The target is a bacterial anti-sigma factor antagonist, or possibly one domain of it. Its binding site is formed mainly by helices, with a short stretch of loop. The structures and binding effects described here are computed predictions, not measurements.

Target sequence: MEITCQQVSDVTLIKVQGRIDHRTATDFGNALKPHLNQCKAGEYKKFIIDLGGVDFMTSAGLRVLMTAAKACDKQKGEVAVAALRPGIKEIFRISRFDLVFRVFSTVKSALENLSPDAAANYKEV

Starting binder, a 71-residue minibinder: MPELDEDIIELIAEIFKFLYDKNNGKPVEIVIRFSPPSYRPVTSIFRKKFGDKGYNFEVTYDDDKVIIKIR

Predicted starting complex, target first:
Amino acid sequence: MEITCQQVSDVTLIKVQGRIDHRTATDFGNALKPHLNQCKAGEYKKFIIDLGGVDFMTSAGLRVLMTAAKACDKQKGEVAVAALRPGIKEIFRISRFDLVFRVFSTVKSALENLSPDAAANYKEV
Amino acid sequence: MPELDEDIIELIAEIFKFLYDKNNGKPVEIVIRFSPPSYRPVTSIFRKKFGDKGYNFEVTYDDDKVIIKIR
């Protein structure tokens, strides 16, 4: 499992790759937490979690995402998820994580919704 | 989908609590879709987590879904 972070204007884009299960969930949470805690008053309140590289996720991974949503909500931030693979999208639908996160088909569409300025400056890697 | 994992059902209950608290105790309604044989664990887990603890809790069943309200 690998996490990378990219700042696009006022949006923090967090890209996750690999499997998120009971073995990696703690590492996933620890890797995600510093990026969410970089949100100081008024500066970095918009986050996109790009899950397009995630091919497997258990309830352990969903619980990490729940903790992230709570942390973001406490700081009055906005967090969205993007690029869910079909299997992960179904897990989100069944678990009702679609009520916790705004879900977008692509990173670009999430950017357009959260920050048109960020969407204009976004360059796919 | 065959059966919901009990861990997933517990997590759905956590989502209800989160949304209820975020809405300042205003009513929350969530629809969960699954096959009928799977919904018994949902009712039991939610009753134990919410009903037995004094929350105002209502469950309505349909052929392919459970509608859960916390008021």

The binder lays its first helix across the site, with its first strand alongside. Every replacement is in the binder, and each design is compared with the current lead, initially the starting binder.

## Design 1

Problem: How does M1->L + L11->E + V31->Q compare with the starting binder?

Solution: It ranks about the same and is set aside. In the first helix, E11 still lies against target L62 and R63, trading L11's contact with F97 for a salt bridge to R63. These changes may offset each other. Position 1 leaves target I94, while Q31 keeps the strand's hydrogen bond to target R96, which involves the backbone.

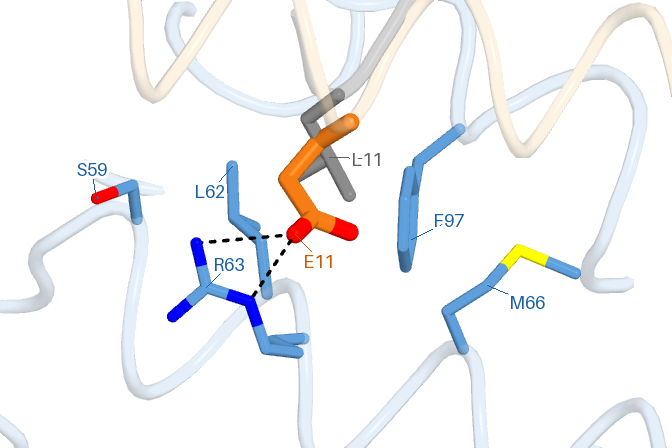
Binder L11->E near target L62, R63 and F97, with the old side chain gray, the new one orange and target residues blue. Dashes in these pictures mark polar contacts in a single prediction; the description keeps to bonds found in a majority of the models.

## Design 2

Problem: What does I15->L + K22->R, both in the first helix, do?

Solution: The ranking hardly moves, so the lead stays. L15 keeps the isoleucine's contacts with target F97 and V100 and also reaches M66 and R96. R22 pairs with target D73 as the lysine does. Both replacements preserve the chemistry, and the extra contacts bring no evident gain.

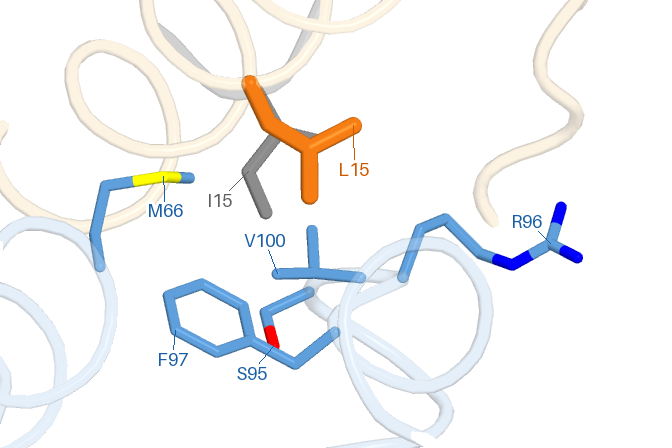
Binder I15->L among target M66, R96, F97 and V100.

## Design 3

Problem: How does P37->S + K48->E, in the second helix, fare?

Solution: This design ranks better and becomes the current lead. Neither position touches the target consistently, before or after, so contacts do not explain the gain. An effect on the binder's fold or overall charge is possible.

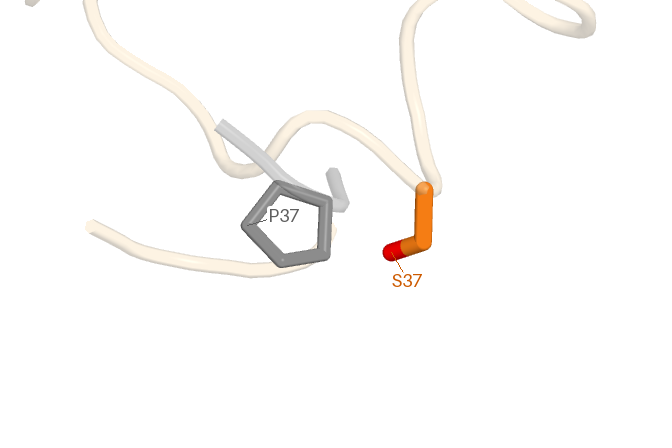
Binder P37->S, with no target residue near enough to draw.

## Design 4

Problem: What follows from L4->K + L11->E?

Solution: It ranks far worse, with no reliable bound arrangement predicted. In the lead, L4 in the opening loop only grazes target I94, while L11 rests on S59, L62, R63 and F97. Design 1 tolerates E11, so that replacement alone is a poor explanation. Charging both nonpolar positions, or doing so in this newer lead, may be the trouble.

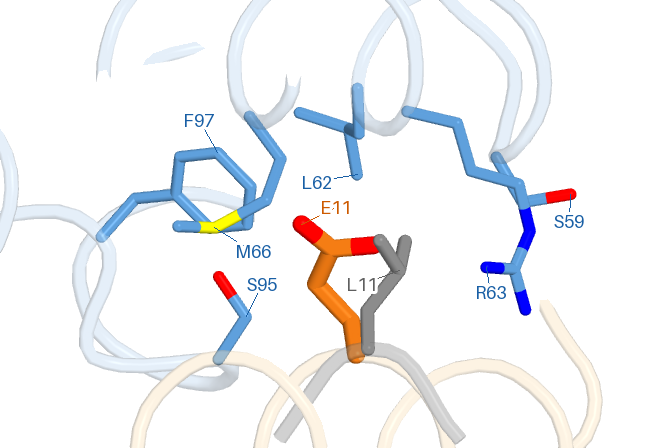
Binder L11->E laid onto the earlier design's pose, near target S59, L62, R63 and F97.

## Design 5

Problem: Where does I15->V + K49->R stand against the current lead?

Solution: It ranks better, and both replacements carry forward. The smaller V15 retains target F97 and V100 and adds R96, suggesting a snug fit on this largely nonpolar patch. Position 49 in the second helix stays clear of the target, though its share of the gain is unknown. Binder R33 now sits near target R93, bringing like charges together.

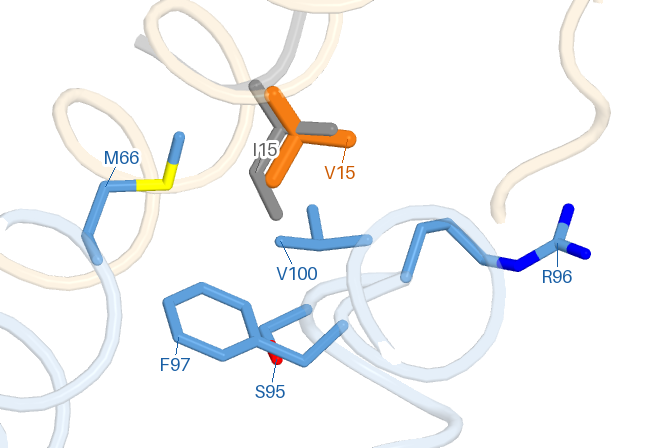
Binder I15->V beside target R96, F97 and V100.

## Design 6

Problem: What happens with V15->Y + F18->Y in the first helix?

Solution: The design ranks far worse, and its placement on the target becomes uncertain. In the lead, V15 fits against target R96, F97 and V100, and F18 against M66, K70, D73 and V100. Tyrosine adds much bulk at 15 and a polar hydroxyl at both positions. Crowding or a buried hydroxyl could be responsible.

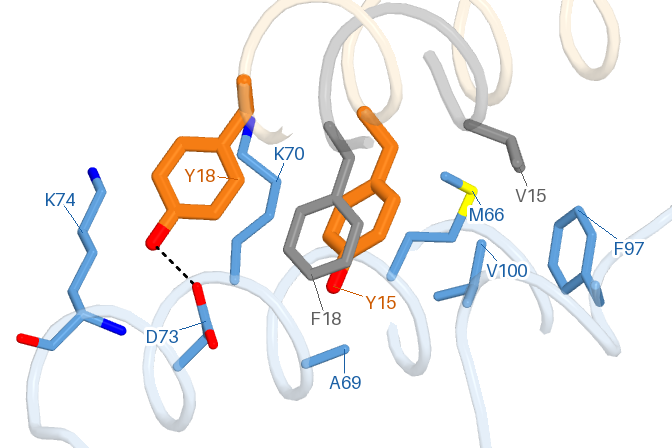
Binder F18->Y and V15->Y near target M66, K70, D73, F97 and V100.

## Design 7

Problem: How does the first helix take D7->S + I8->E + E14->W?

Solution: The result ranks far worse, and no dependable complex emerges. The lead's E14 forms salt bridges with target R63 and K70, which tryptophan cannot make. That loss is a plausible cause, but I8, which lies against target S59, and D7, which brushes S59 and R63, change too.

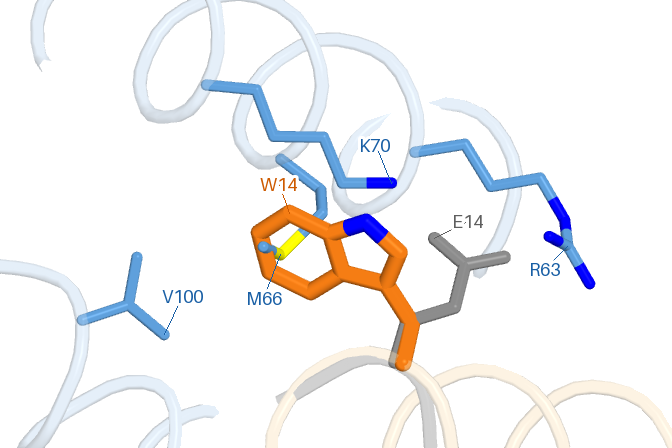
Binder E14->W laid onto the earlier design's pose, near target R63, M66 and K70.

## Design 8

Problem: What is the effect of L11->M + L19->F?

Solution: It ranks worse. M11 keeps target L62, R63 and F97 and exchanges S59 for M66, while F19 meets L99 as the leucine does. Binder V15 and F18 even gain contacts, so the interface offers no clear explanation. The leucines may simply fit better than a flexible methionine or a bulky ring.

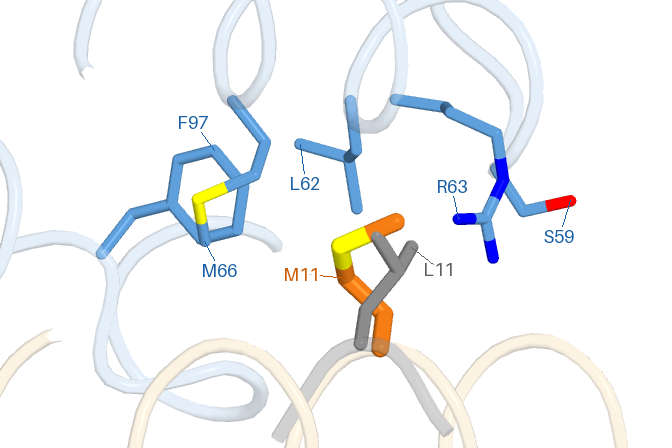
Binder L11->M among target S59, L62, R63, M66 and F97.

## Design 9

Problem: How does I12->Q + I70->P compare?

Solution: This pair ranks worse. In the first helix, Q12 stays against target S95 and adds a hydrogen bond to the backbone of I94, but gives up isoleucine's nonpolar character. Position 70 lies away from the target in the third strand, where proline could disturb the sheet. Either replacement might account for the drop.

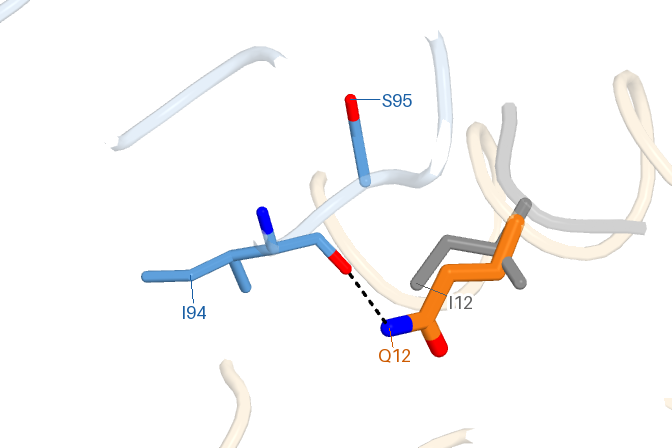
Binder I12->Q beside target I94 and S95.

## Design 10

Problem: What comes of V15->A + K22->R + I32->R?

Solution: The combination ranks far worse. A15 retains only target F97, losing R96 and V100, and binder I30 loses R96 and L99. R22 keeps the salt bridge to target D73 and is tolerated in design 2. Suspicion therefore falls on an undersized alanine, or on R32, which only skims target I94 but may unsettle the first strand.

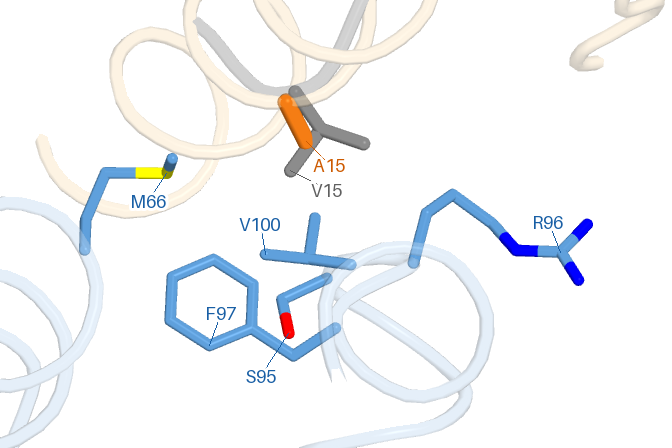
Binder V15->A near target R96, F97 and V100.

## Design 11

Problem: How does L11->K + E14->Q + F18->M fare?

Solution: It ranks far worse, and the prediction cannot settle on a complex. K11 would bring a positive charge beside target R63, Q14 lacks the charge that pairs with R63 and K70, and M18 removes the ring lying along M66 and K70. Any of these could contribute.

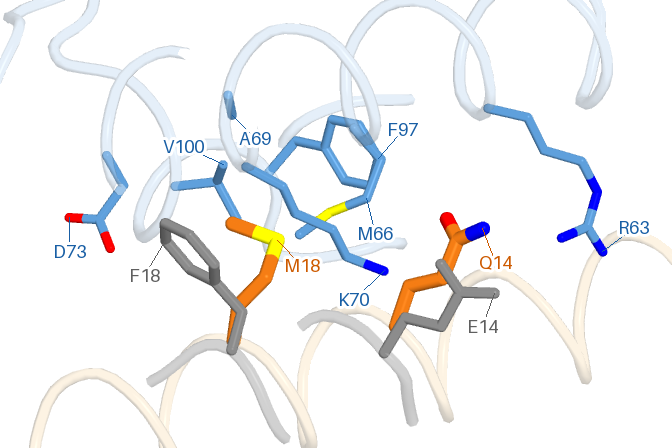
Binder F18->M and E14->Q laid onto the earlier design's pose, near target R63, M66, K70 and D73.

## Design 12

Problem: What does E14->R + K22->A do to the ranking?

Solution: The design ranks far worse, with no trustworthy docking. R14 would face the positive target residues R63 and K70, and A22 cannot pair with target D73. Together they remove the first helix's salt bridges, which likely help hold it in register.

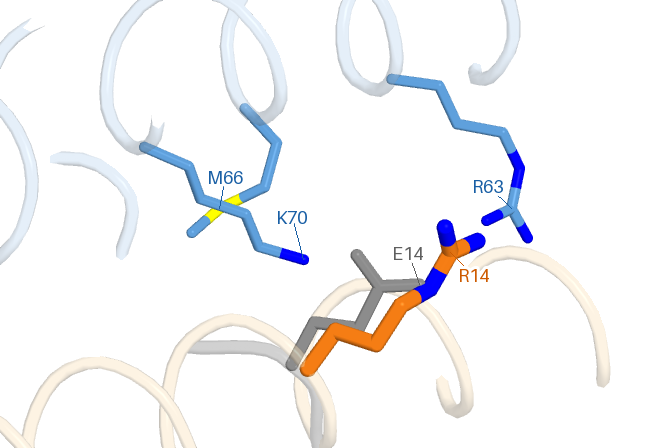
Binder E14->R laid onto the earlier design's pose, near target R63, M66 and K70.

## Design 13

Problem: Where does F18->L + L19->F land?

Solution: It ranks far worse. L18 holds on to target V100 but loses M66, K70 and D73, and binder L11 slips off F97. F19 still meets target L99. Since F19 also appears in the milder decline of design 8, losing the broad ring at 18 probably adds to the damage.

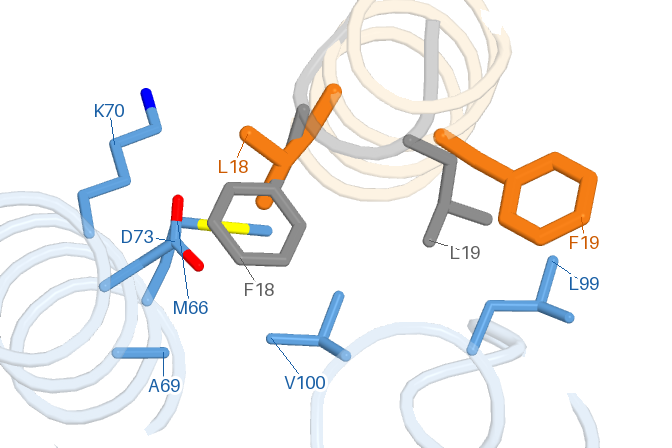
Binder F18->L and L19->F near target M66, K70, D73, L99 and V100.

## Design 14

Problem: How does V31->E + R33->E + Y61->I compare?

Solution: It ranks better and takes over as the current lead. In the loop after the first strand, E33 turns a like-charge encounter with target R93 into a salt bridge. E31 keeps the backbone hydrogen bond to target R96, and I61 in the second strand has no lasting target contact. The charge reversal is the likeliest reason for the gain, although it is not tested alone.

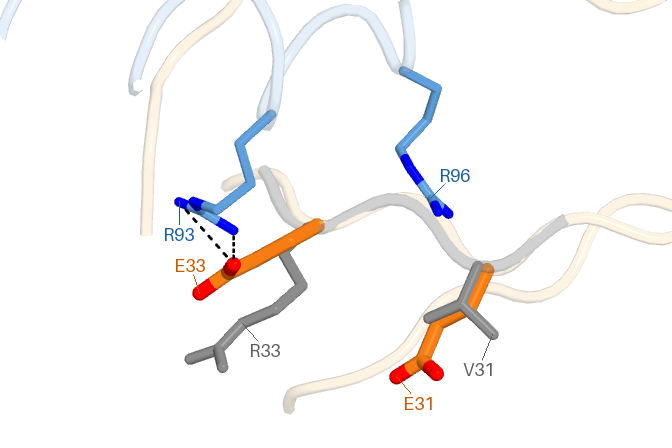
Binder V31->E and R33->E beside target R93 and R96.

## Design 15

Problem: What happens with P2->K + E14->D?

Solution: This one ranks far worse. In the opening loop, K2 touches target I94 as the proline does. D14 keeps the negative charge but loses the salt bridges to target R63 and K70, resting on M66 instead. Aspartate appears too short to reach those partners, though K2 may also contribute.

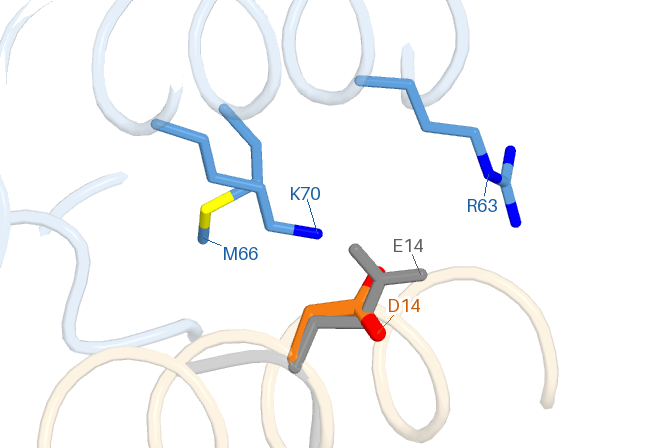
Binder E14->D near target R63, M66 and K70.

## Design 16

Problem: What is the effect of V42->I + N56->K, in the second helix and second strand?

Solution: The design ranks worse. Neither position has a stable contact with the target in either version, so the interface leaves the decline unexplained.

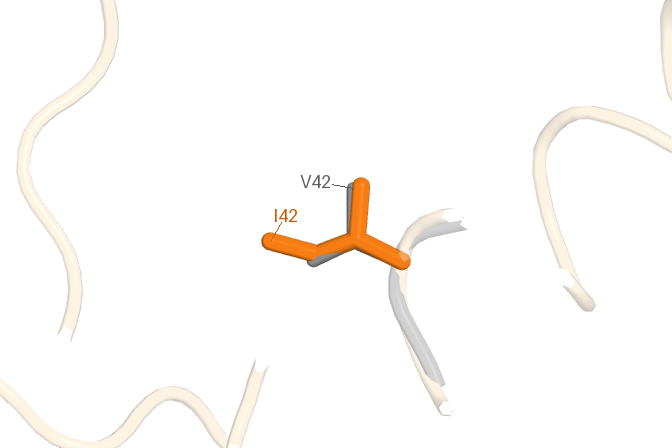
Binder V42->I, with no target residue near enough to draw.

## Design 17

Problem: How does I12->Q + K65->R fare?

Solution: It ranks far worse. Q12 again touches target S95 and hydrogen-bonds to the backbone of I94, while binder F18 loses target A69. Position 65 in the third strand is away from the target and keeps its charge, making glutamine the likelier cause.

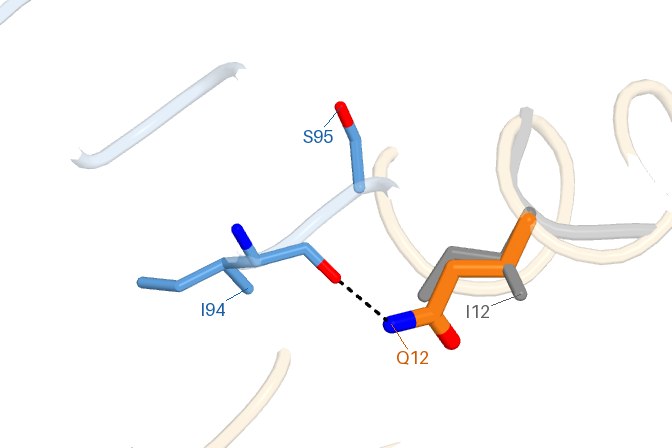
Binder I12->Q next to target I94 and S95.

## Design 18

Problem: What results from I12->Q + K53->D?

Solution: It ranks far worse, so the lead stays. Q12 makes the same contacts with target I94 and S95, and position 53 in the second helix stays off the target. Every design with Q12 declines despite different accompanying replacements, suggesting that its hydrogen bond does not repay the loss of isoleucine's packing.

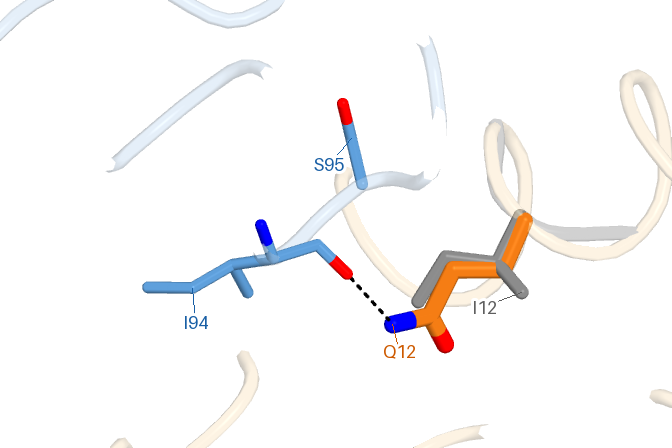
Binder I12->Q with target I94 and S95.

## The final design

Design 14 is the best overall. It carries I15->V + V31->E + R33->E + P37->S + K48->E + K49->R + Y61->I, ranks far better than the starting binder, and has a confidently predicted interface.

Final sequence: MPELDEDIIELIAEVFKFLYDKNNGKPVEIEIEFSPSSYRPVTSIFRERFGDKGYNFEVTIDDDKVIIKIR

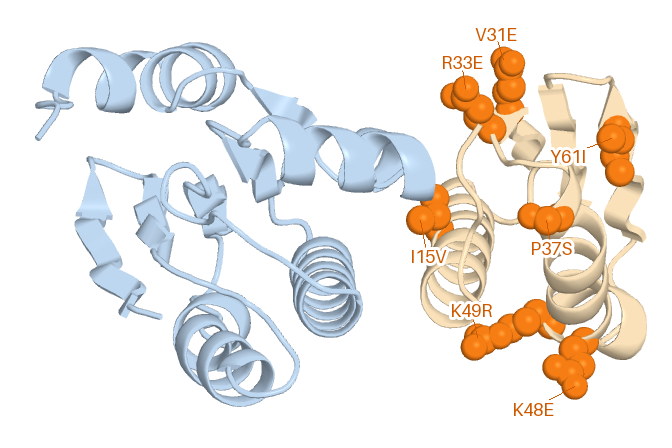
The whole final complex, with the target pale blue, the binder pale orange and side chains that differ from the start as orange spheres.

## What this target wants

The predictions favor a nonpolar face on the binder's first helix: L11 against target L62, R63 and F97, I12 against S95, V15 against M66, F97 and V100, F18 along K70, D73 and V100, and L19 against L99. Position 15 suits a medium-sized aliphatic side chain, and 18 appears to need phenylalanine's ring. Position 11 is less clear-cut, since glutamate is tolerated in one setting.

Around that face, the favored designs match the target's charges, with E14 reaching R63 and K70, lysine or arginine at 22 for D73, and E33 for R93. The first strand adds I30 against target R96 and L99, plus a backbone hydrogen bond to R96 from position 31 that persists with valine, glutamine or glutamate.

The predictions argue against shortening, neutralizing or reversing E14, against glutamine at 12, alanine or tyrosine at 15, and replacing F18 or L19. Because every design combines replacements, these preferences remain inferences, and added contacts alone do not ensure better predicted binding.